Side-chain swaps in a minibinder against a DUF433 domain-containing protein

The target is a DUF433 domain-containing protein.

Target sequence: MKIQVKHPYITVKQGICGGRPVVKGTRIPVWAIIGYYKKLNYPIEEILKQLPELSPAQIYDAFSFYYDHQKEIEEEIELNSDEGHWKKQPLRDEN

Starting minibinder: GDEEIIEAVVKIMARMGFDPKEARKLLRKAVKEGPLTVEKVAEVAAELRGGKKPSKLAKAAKKRFGQPPKSNKALLFQIIIILKEYYLQ

Modelled complex:
Amino acid sequence: MKIQVKHPYITVKQGICGGRPVVKGTRIPVWAIIGYYKKLNYPIEEILKQLPELSPAQIYDAFSFYYDHQKEIEEEIELNSDEGHWKKQPLRDEN
Amino acid sequence: GDEEIIEAVVKIMARMGFDPKEARKLLRKAVKEGPLTVEKVAEVAAELRGGKKPSKLAKAAKKRFGQPPKSNKALLFQIIIILKEYYLQ
């Protein structure tokens, strides 16, 4: 059995989601998983149903990664959420 | 209503670089065919970028989300996820 130091199901790949953290083998970013929980108030069981590509191990590893990188992921959620889109600076075209 | 959700989607798409006037036009056409879905918005986005194969993004959206969104807020969140992953890499 191979034991890894930290987040075995999370990776960063250039060309996938702008190099943001994703679940390995998918295009699902950590910020989206956490956003379901934090912004949409989905319990983890419902997130599994919404994102059927993911296993519980992958979802819990995304949460582990989130708690190691909270500020970065929360900033992504705010930037990408409907609150960030509609109330403040949009990503691009208000310049 | 339909106009409220259309304007919310238009604002999301405009922030991602889509022409809001053209997006609104296509989204109004789309809601006449049925309730707005992530798949339909993906089709609109592909059309606006000159793509002739909207089925790839729409198919990815259908496969990605296992259940319909529980609210308009969830629908908009899913739209952001799919468009950002495929158009704002």

Nothing here was tested at the bench, and all structures and effects on binding are a model's predictions.

The first design applies I12L/A74M to the starting binder, the current lead. I12 in helix 1 only grazes the target's W86, and A74 in helix 5 rests against the target's L40. The pair is predicted to be damaging. L12 finds no stable partner, while M74 spreads over Y36, L40, Y42 and Q50 of the target, and the binder's Q67 loses its backbone hydrogen bond to Q50. The longer methionine may crowd this region, although either swap could be responsible.

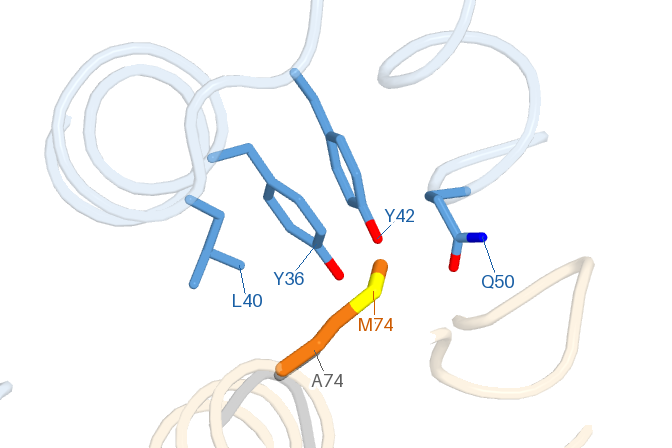
A74M among target residues Y36, L40, Y42 and Q50, with the old side chain gray, the new one orange and the target's residues blue. These views use one predicted model apiece and draw its polar contacts as dashes; a bond that most other predictions lack is treated as absent in the text.

In A14V/F65A, the helix 1 alanine has no lasting contact, and F65, in the loop between helices 4 and 5, leans on the target's L51. Predicted binding is essentially unchanged. Neither new residue holds a contact, and the binder shifts. Its G66 and P68 lose their hydrogen bonds to the target's Q50, and R64 leaves I28, but its I81 reaches Y36 and K84 bonds to N80. These gains on helix 5 may offset the losses around the loop.

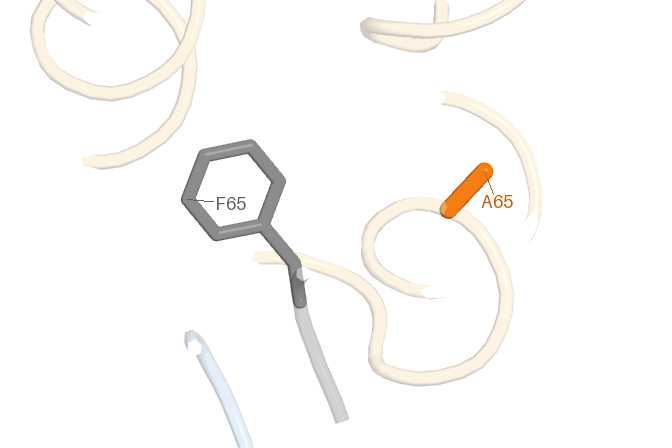
F65A, with the old binder laid onto the new pose and no target residue near enough to draw.

A74V alone enlarges the helix 5 alanine that touches the target's L40. The swap is predicted to be tolerated. Valine keeps L40 and adds the target's Y42, but binder residues Q67 and P68 lose their hydrogen bonds to Q50, and Q67 leaves K49. The extra nonpolar contact seems to be paid for in the neighbouring loop.

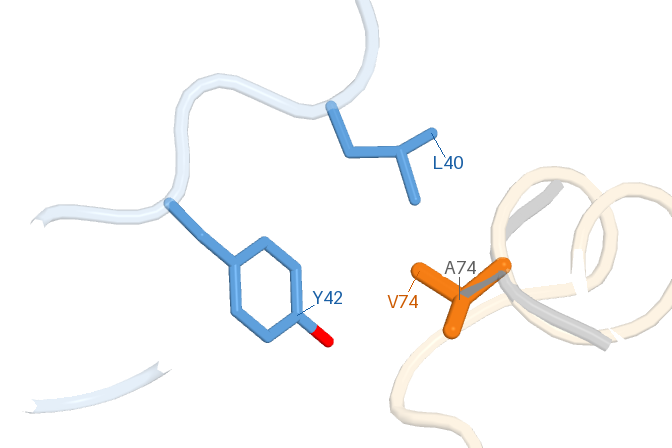
A74V beside target residues L40 and Y42.

I80Y replaces a helix 5 isoleucine that lies against the target's N80. This design ranks worse, and the model cannot place it on the target with confidence. No new contacts can be read, but as the only swap, tyrosine accounts for the decline. Its long, rigid ring may not fit where the compact isoleucine does.

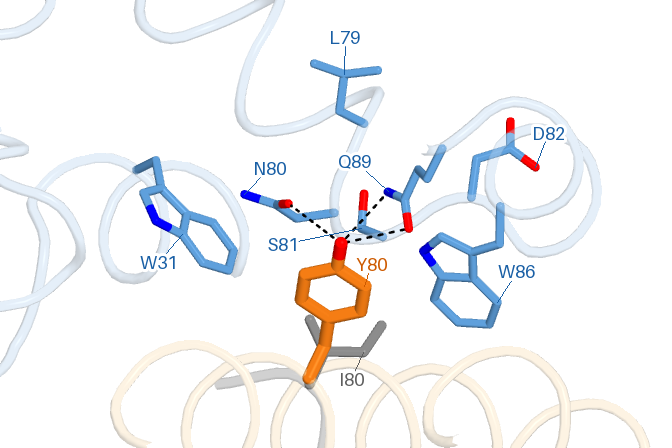
I80Y with surrounding target residues, including W31, L79, N80, S81 and W86.

F65L/K73Q alters the loop phenylalanine on the target's L51 and a helix 5 lysine that touches the target's L40 and hydrogen-bonds to the backbone of K39. Predicted affinity falls, again without a reliable pose. Since the earlier design with alanine at 65 held its rank, suspicion leans toward the shorter, uncharged glutamine at 73, but the two swaps are not separated.

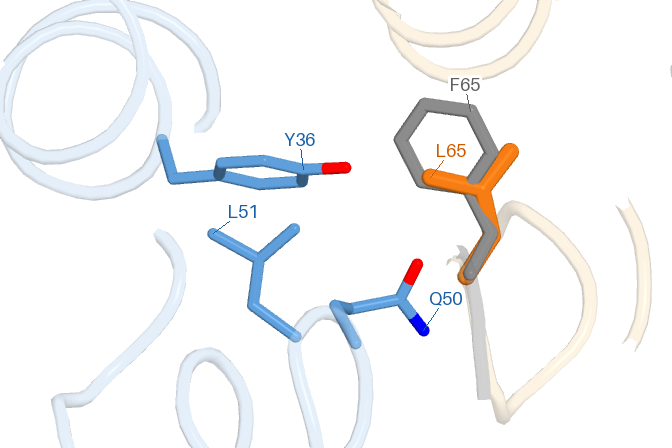
F65L near target residues Y36, Q50 and L51.

R64E/K73R changes the same lysine, along with a helix 4 arginine that contacts the target's I28 and L51 and forms a salt bridge with E53. The design ranks about level with the current lead. In a shifted pose, E64 retains only I28, and R73 trades K39 and L40 for the target's W86. Reversing the charge at 64 carries no net cost here, which suggests that the salt bridge is dispensable.

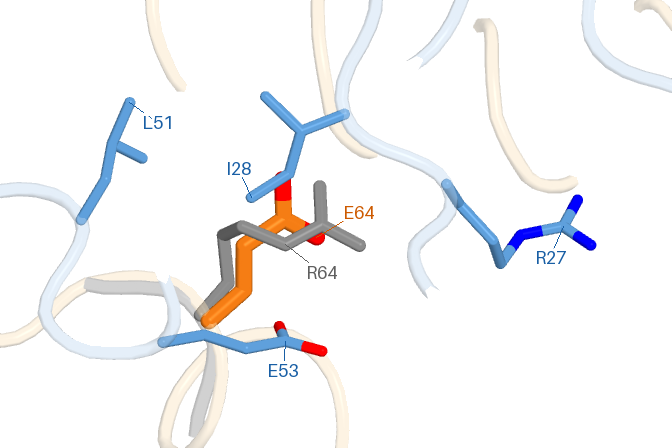
R64E with target residues R27, I28, L51 and E53.

K11N/D19S pairs a helix 1 lysine that brushes the target's W86 with a loop aspartate that has no regular partner. Predicted binding is unchanged. N11 settles against W86, and S19 stays free. The binder's I80 gains the target's W31, while its P68 loses the hydrogen bond to Q50, so small gains and losses may cancel.

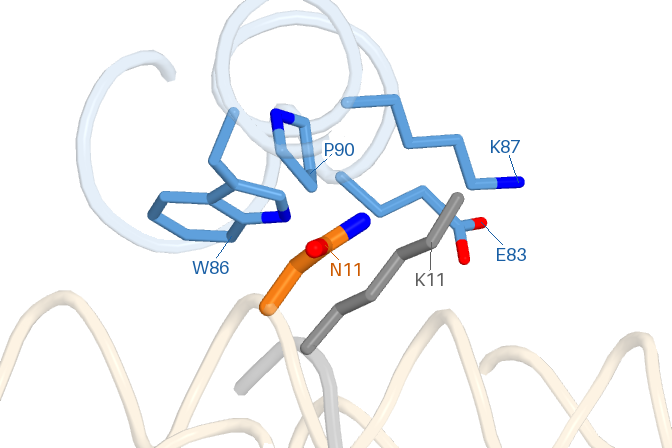
K11N near target residues E83, W86, K87 and P90.

G1S/R64M alters the N-terminal glycine, which has no sustained contact, and the helix 4 arginine that meets the target's I28, L51 and E53. Predicted affinity rises sharply, and this design becomes the current lead. S1 remains off the target, while M64 lies against R27 and I28 in a shifted pose. The binder's K84 gains a hydrogen bond to N80, and its Q67 loses one to Q50. Position 64 is the likelier source of the gain, though it is not isolated. Methionine offers a flexible, nonpolar surface and, unlike arginine, is not repelled by the target's R27. Removing the positive charge seems insufficient by itself, since the glutamate design brought no gain.

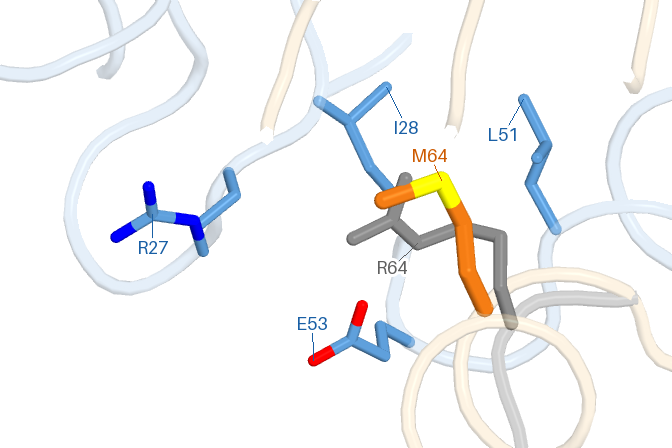
R64M with target residues R27, I28, L51 and E53.

K11T/Q78L is built on this new lead, in which K11 of helix 1 touches the target's H85 and Q78 of helix 5 hydrogen-bonds to the target's Y36 and Q50. The pair is predicted to be severely damaging. T11 still meets H85, and L78 touches Y36 but makes neither hydrogen bond. The probable cause is position 78, where leucine has no polar group to offer the tyrosine hydroxyl, although threonine may contribute.

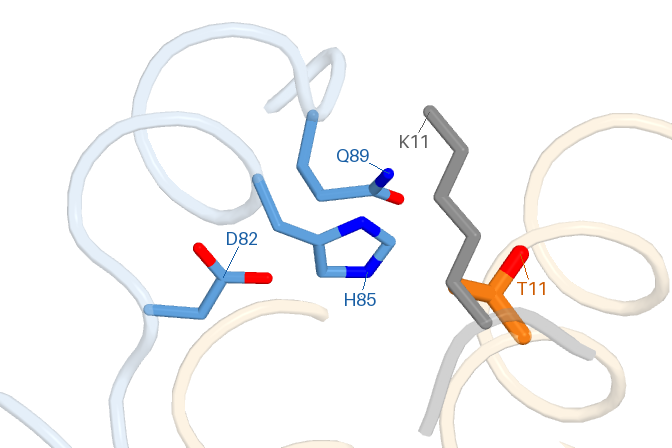
K11T near target residues D82, H85 and Q89.

Q78N shortens that same glutamine, the partner of the target's Y36 and Q50, by one methylene group. Predicted binding is improved, and the swap joins the current lead. N78 keeps the hydrogen bond to Y36 and gives up the one to Q50. The binder's I81 now also reaches Y36, while its K70 leaves Y42. The shorter amide may let helix 5 sit more snugly against Y36 while still satisfying its hydroxyl. Read alongside the leucine design, this points to Y36 as the more important of the two polar partners.

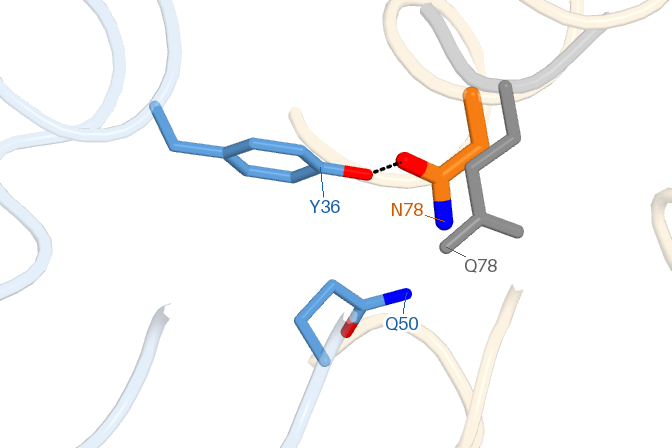
Q78N with target residues Y36 and Q50.

N78F/Y86K changes two helix 5 residues, the asparagine bonded to the target's Y36 and a tyrosine lying against the target's R27. The design ranks far worse and yields no trustworthy pose. Phenylalanine, like leucine, cannot supply the hydrogen bond at 78, and it is much bulkier than asparagine. Lysine at 86 would also put a positive charge near the target's arginine. Either could explain the result.

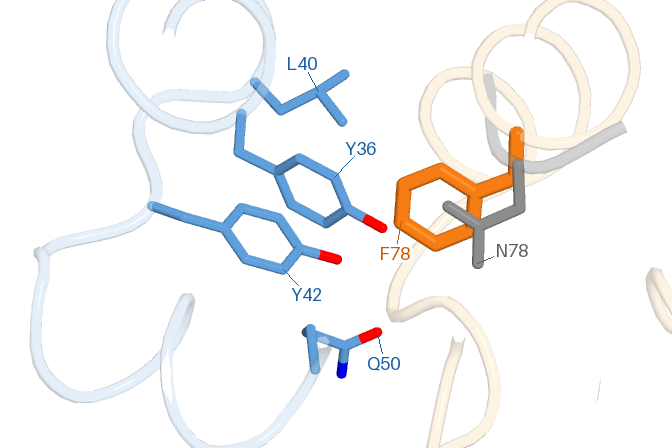
N78F among target residues Y36, L40, Y42 and Q50.

L76W/K84Q also falls within helix 5, where L76 contacts the target's W86 and K84 both touches and hydrogen-bonds to the target's N80. Predicted affinity falls steeply. The binder's W76 holds no contact, whereas its Q84 bonds to both W31 and N80. The pose shifts, and although the binder's E85 gains a salt bridge with R27, it leaves P29, Y86 leaves R27, and K73 loses its bond to K39. With the N80 bond preserved, the lost leucine contact and the displacement of the helix are the more plausible causes.

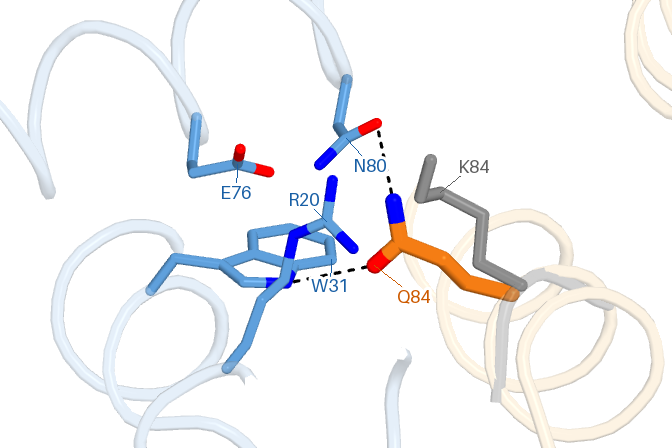
K84Q with target residues R20, W31, E76 and N80.

K63F/I82F introduces two aromatic rings. K63 in helix 4 only skims the target's P52 and E53, and I82 in helix 5 has no persistent target contact. The pair is predicted to be advantageous and is carried into the current lead. F63 rests against E53, while F82 stays off the target. The binder's K11 picks up W86, and its M64 lets go of I28. The ring at 63 may cover the aliphatic part of the glutamate, and F82 may act within the binder, but the contacts do not settle which matters.

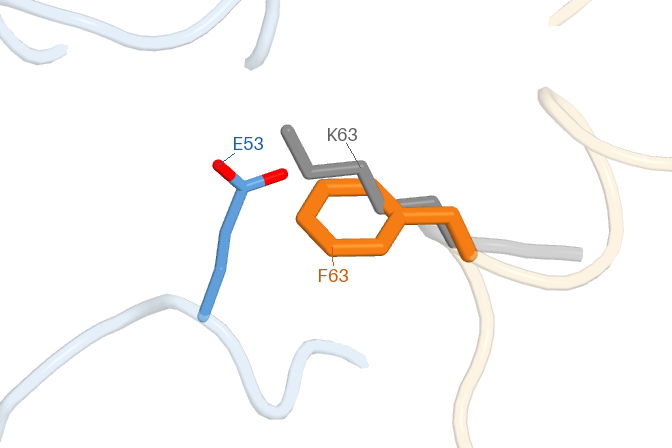
K63F beside target residue E53.

R15E/K84R changes a helix 1 arginine, which hydrogen-bonds to the target's H85 and touches both H85 and L91, and the helix 5 lysine bonded to the target's N80. The combination is predicted to be tolerated, with no clear gain, and is not kept. E15 makes only glancing contact with H85, while R84 reproduces the lysine's interactions with N80. Either long, basic side chain appears to serve at 84, and the contacts of R15 seem to contribute little.

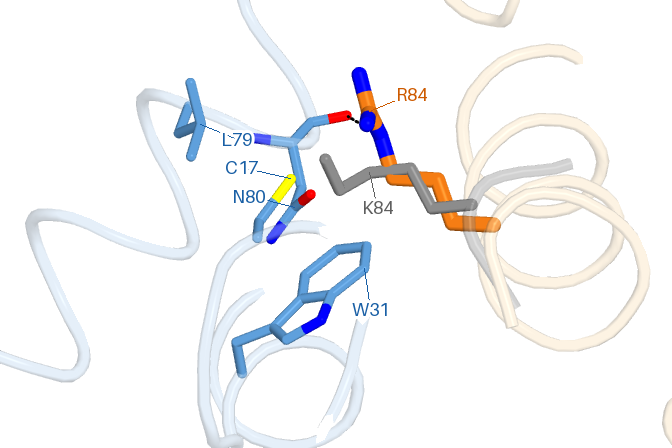
K84R with target residues C17, W31, L79 and N80.

L76M/E85Y involves the helix 5 leucine on the target's W86 and a glutamate farther along that helix. E85 forms a salt bridge with the target's R20, lies against R27 and P29, and makes a backbone hydrogen bond with R27. Predicted binding is reduced. Y85 retains the R27 interactions but loses R20 and P29, and neither M76 nor the binder's K11 holds W86. A neutral ring cannot replace a carboxylate opposite arginine, and methionine, like tryptophan before it, misses the leucine's contact. Both losses may count.

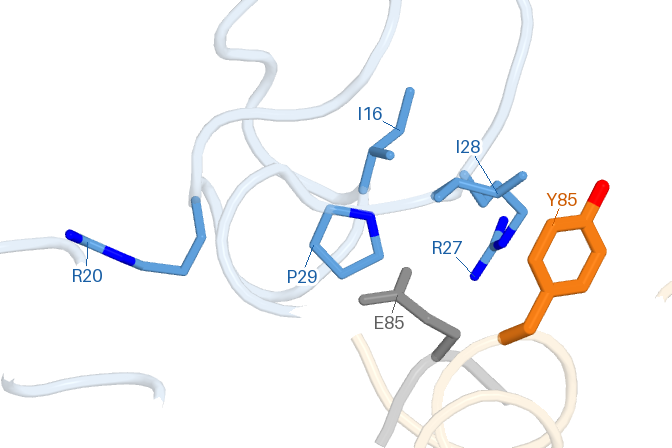
E85Y with target residues I16, R20, R27, I28 and P29.

K73Y/A74M changes neighbours in helix 5. In the current lead, K73 hydrogen-bonds to the backbone of the target's K39, touches L40 and forms a salt bridge with E83, while A74 only brushes L40 and Y42. The design ranks far worse, and its placement is too uncertain to give contacts. Tyrosine removes the charge that pairs with E83, and methionine may again crowd the site. Both swaps echo earlier unfavorable designs, so neither can be singled out.

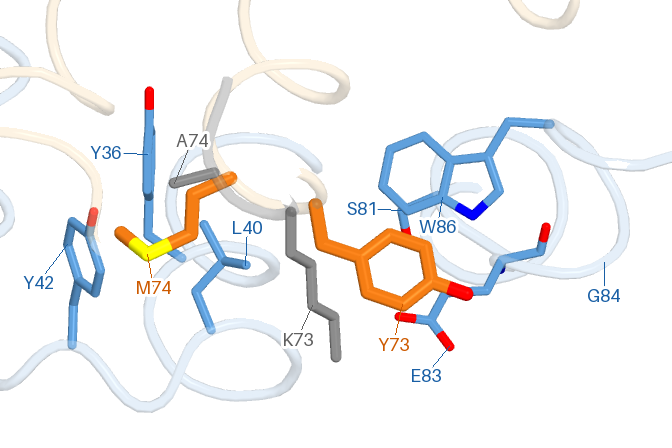
K73Y/A74M laid onto the earlier design's pose, with target residues including Y36, L40, Y42, E83 and W86.

The best design overall carries G1S/K63F/R64M/Q78N/I82F. It ranks far better than the starting binder, and its interface is predicted with confidence.

Final sequence: SDEEIIEAVVKIMARMGFDPKEARKLLRKAVKEGPLTVEKVAEVAAELRGGKKPSKLAKAAKFMFGQPPKSNKALLFNIIIFLKEYYLQ

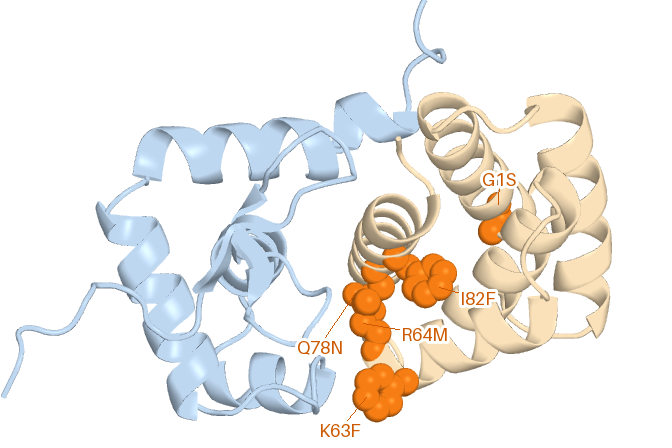
The whole final complex, with the target pale blue, the binder pale orange and the side chains that differ from the start as orange spheres.

The predictions favor a binder that lays helix 5 across the target's W31, A32 and Y36, using nonpolar F77 and I81, neither of which was varied. The best-isolated preferences are a short amide at binder position 78, bonded to the target's Y36, and isoleucine over tyrosine at 80. Paired swaps suggest leucine at 76 against the target's W86, a small residue at 74, lysine or arginine at 73 and 84, glutamate at 85 facing the target's R20, and tyrosine at 86 against R27. In helix 4, the model favors nonpolar residues at 63 and 64, and the following loop supplies backbone hydrogen bonds to the target's Q50. Helix 1 adds contacts with the target's H85 and W86 but appears more forgiving at 11 and 15. The predictions argue against added bulk at 74, 76 and 80, nonpolar side chains at 78, and loss of the charge at 73 or 85.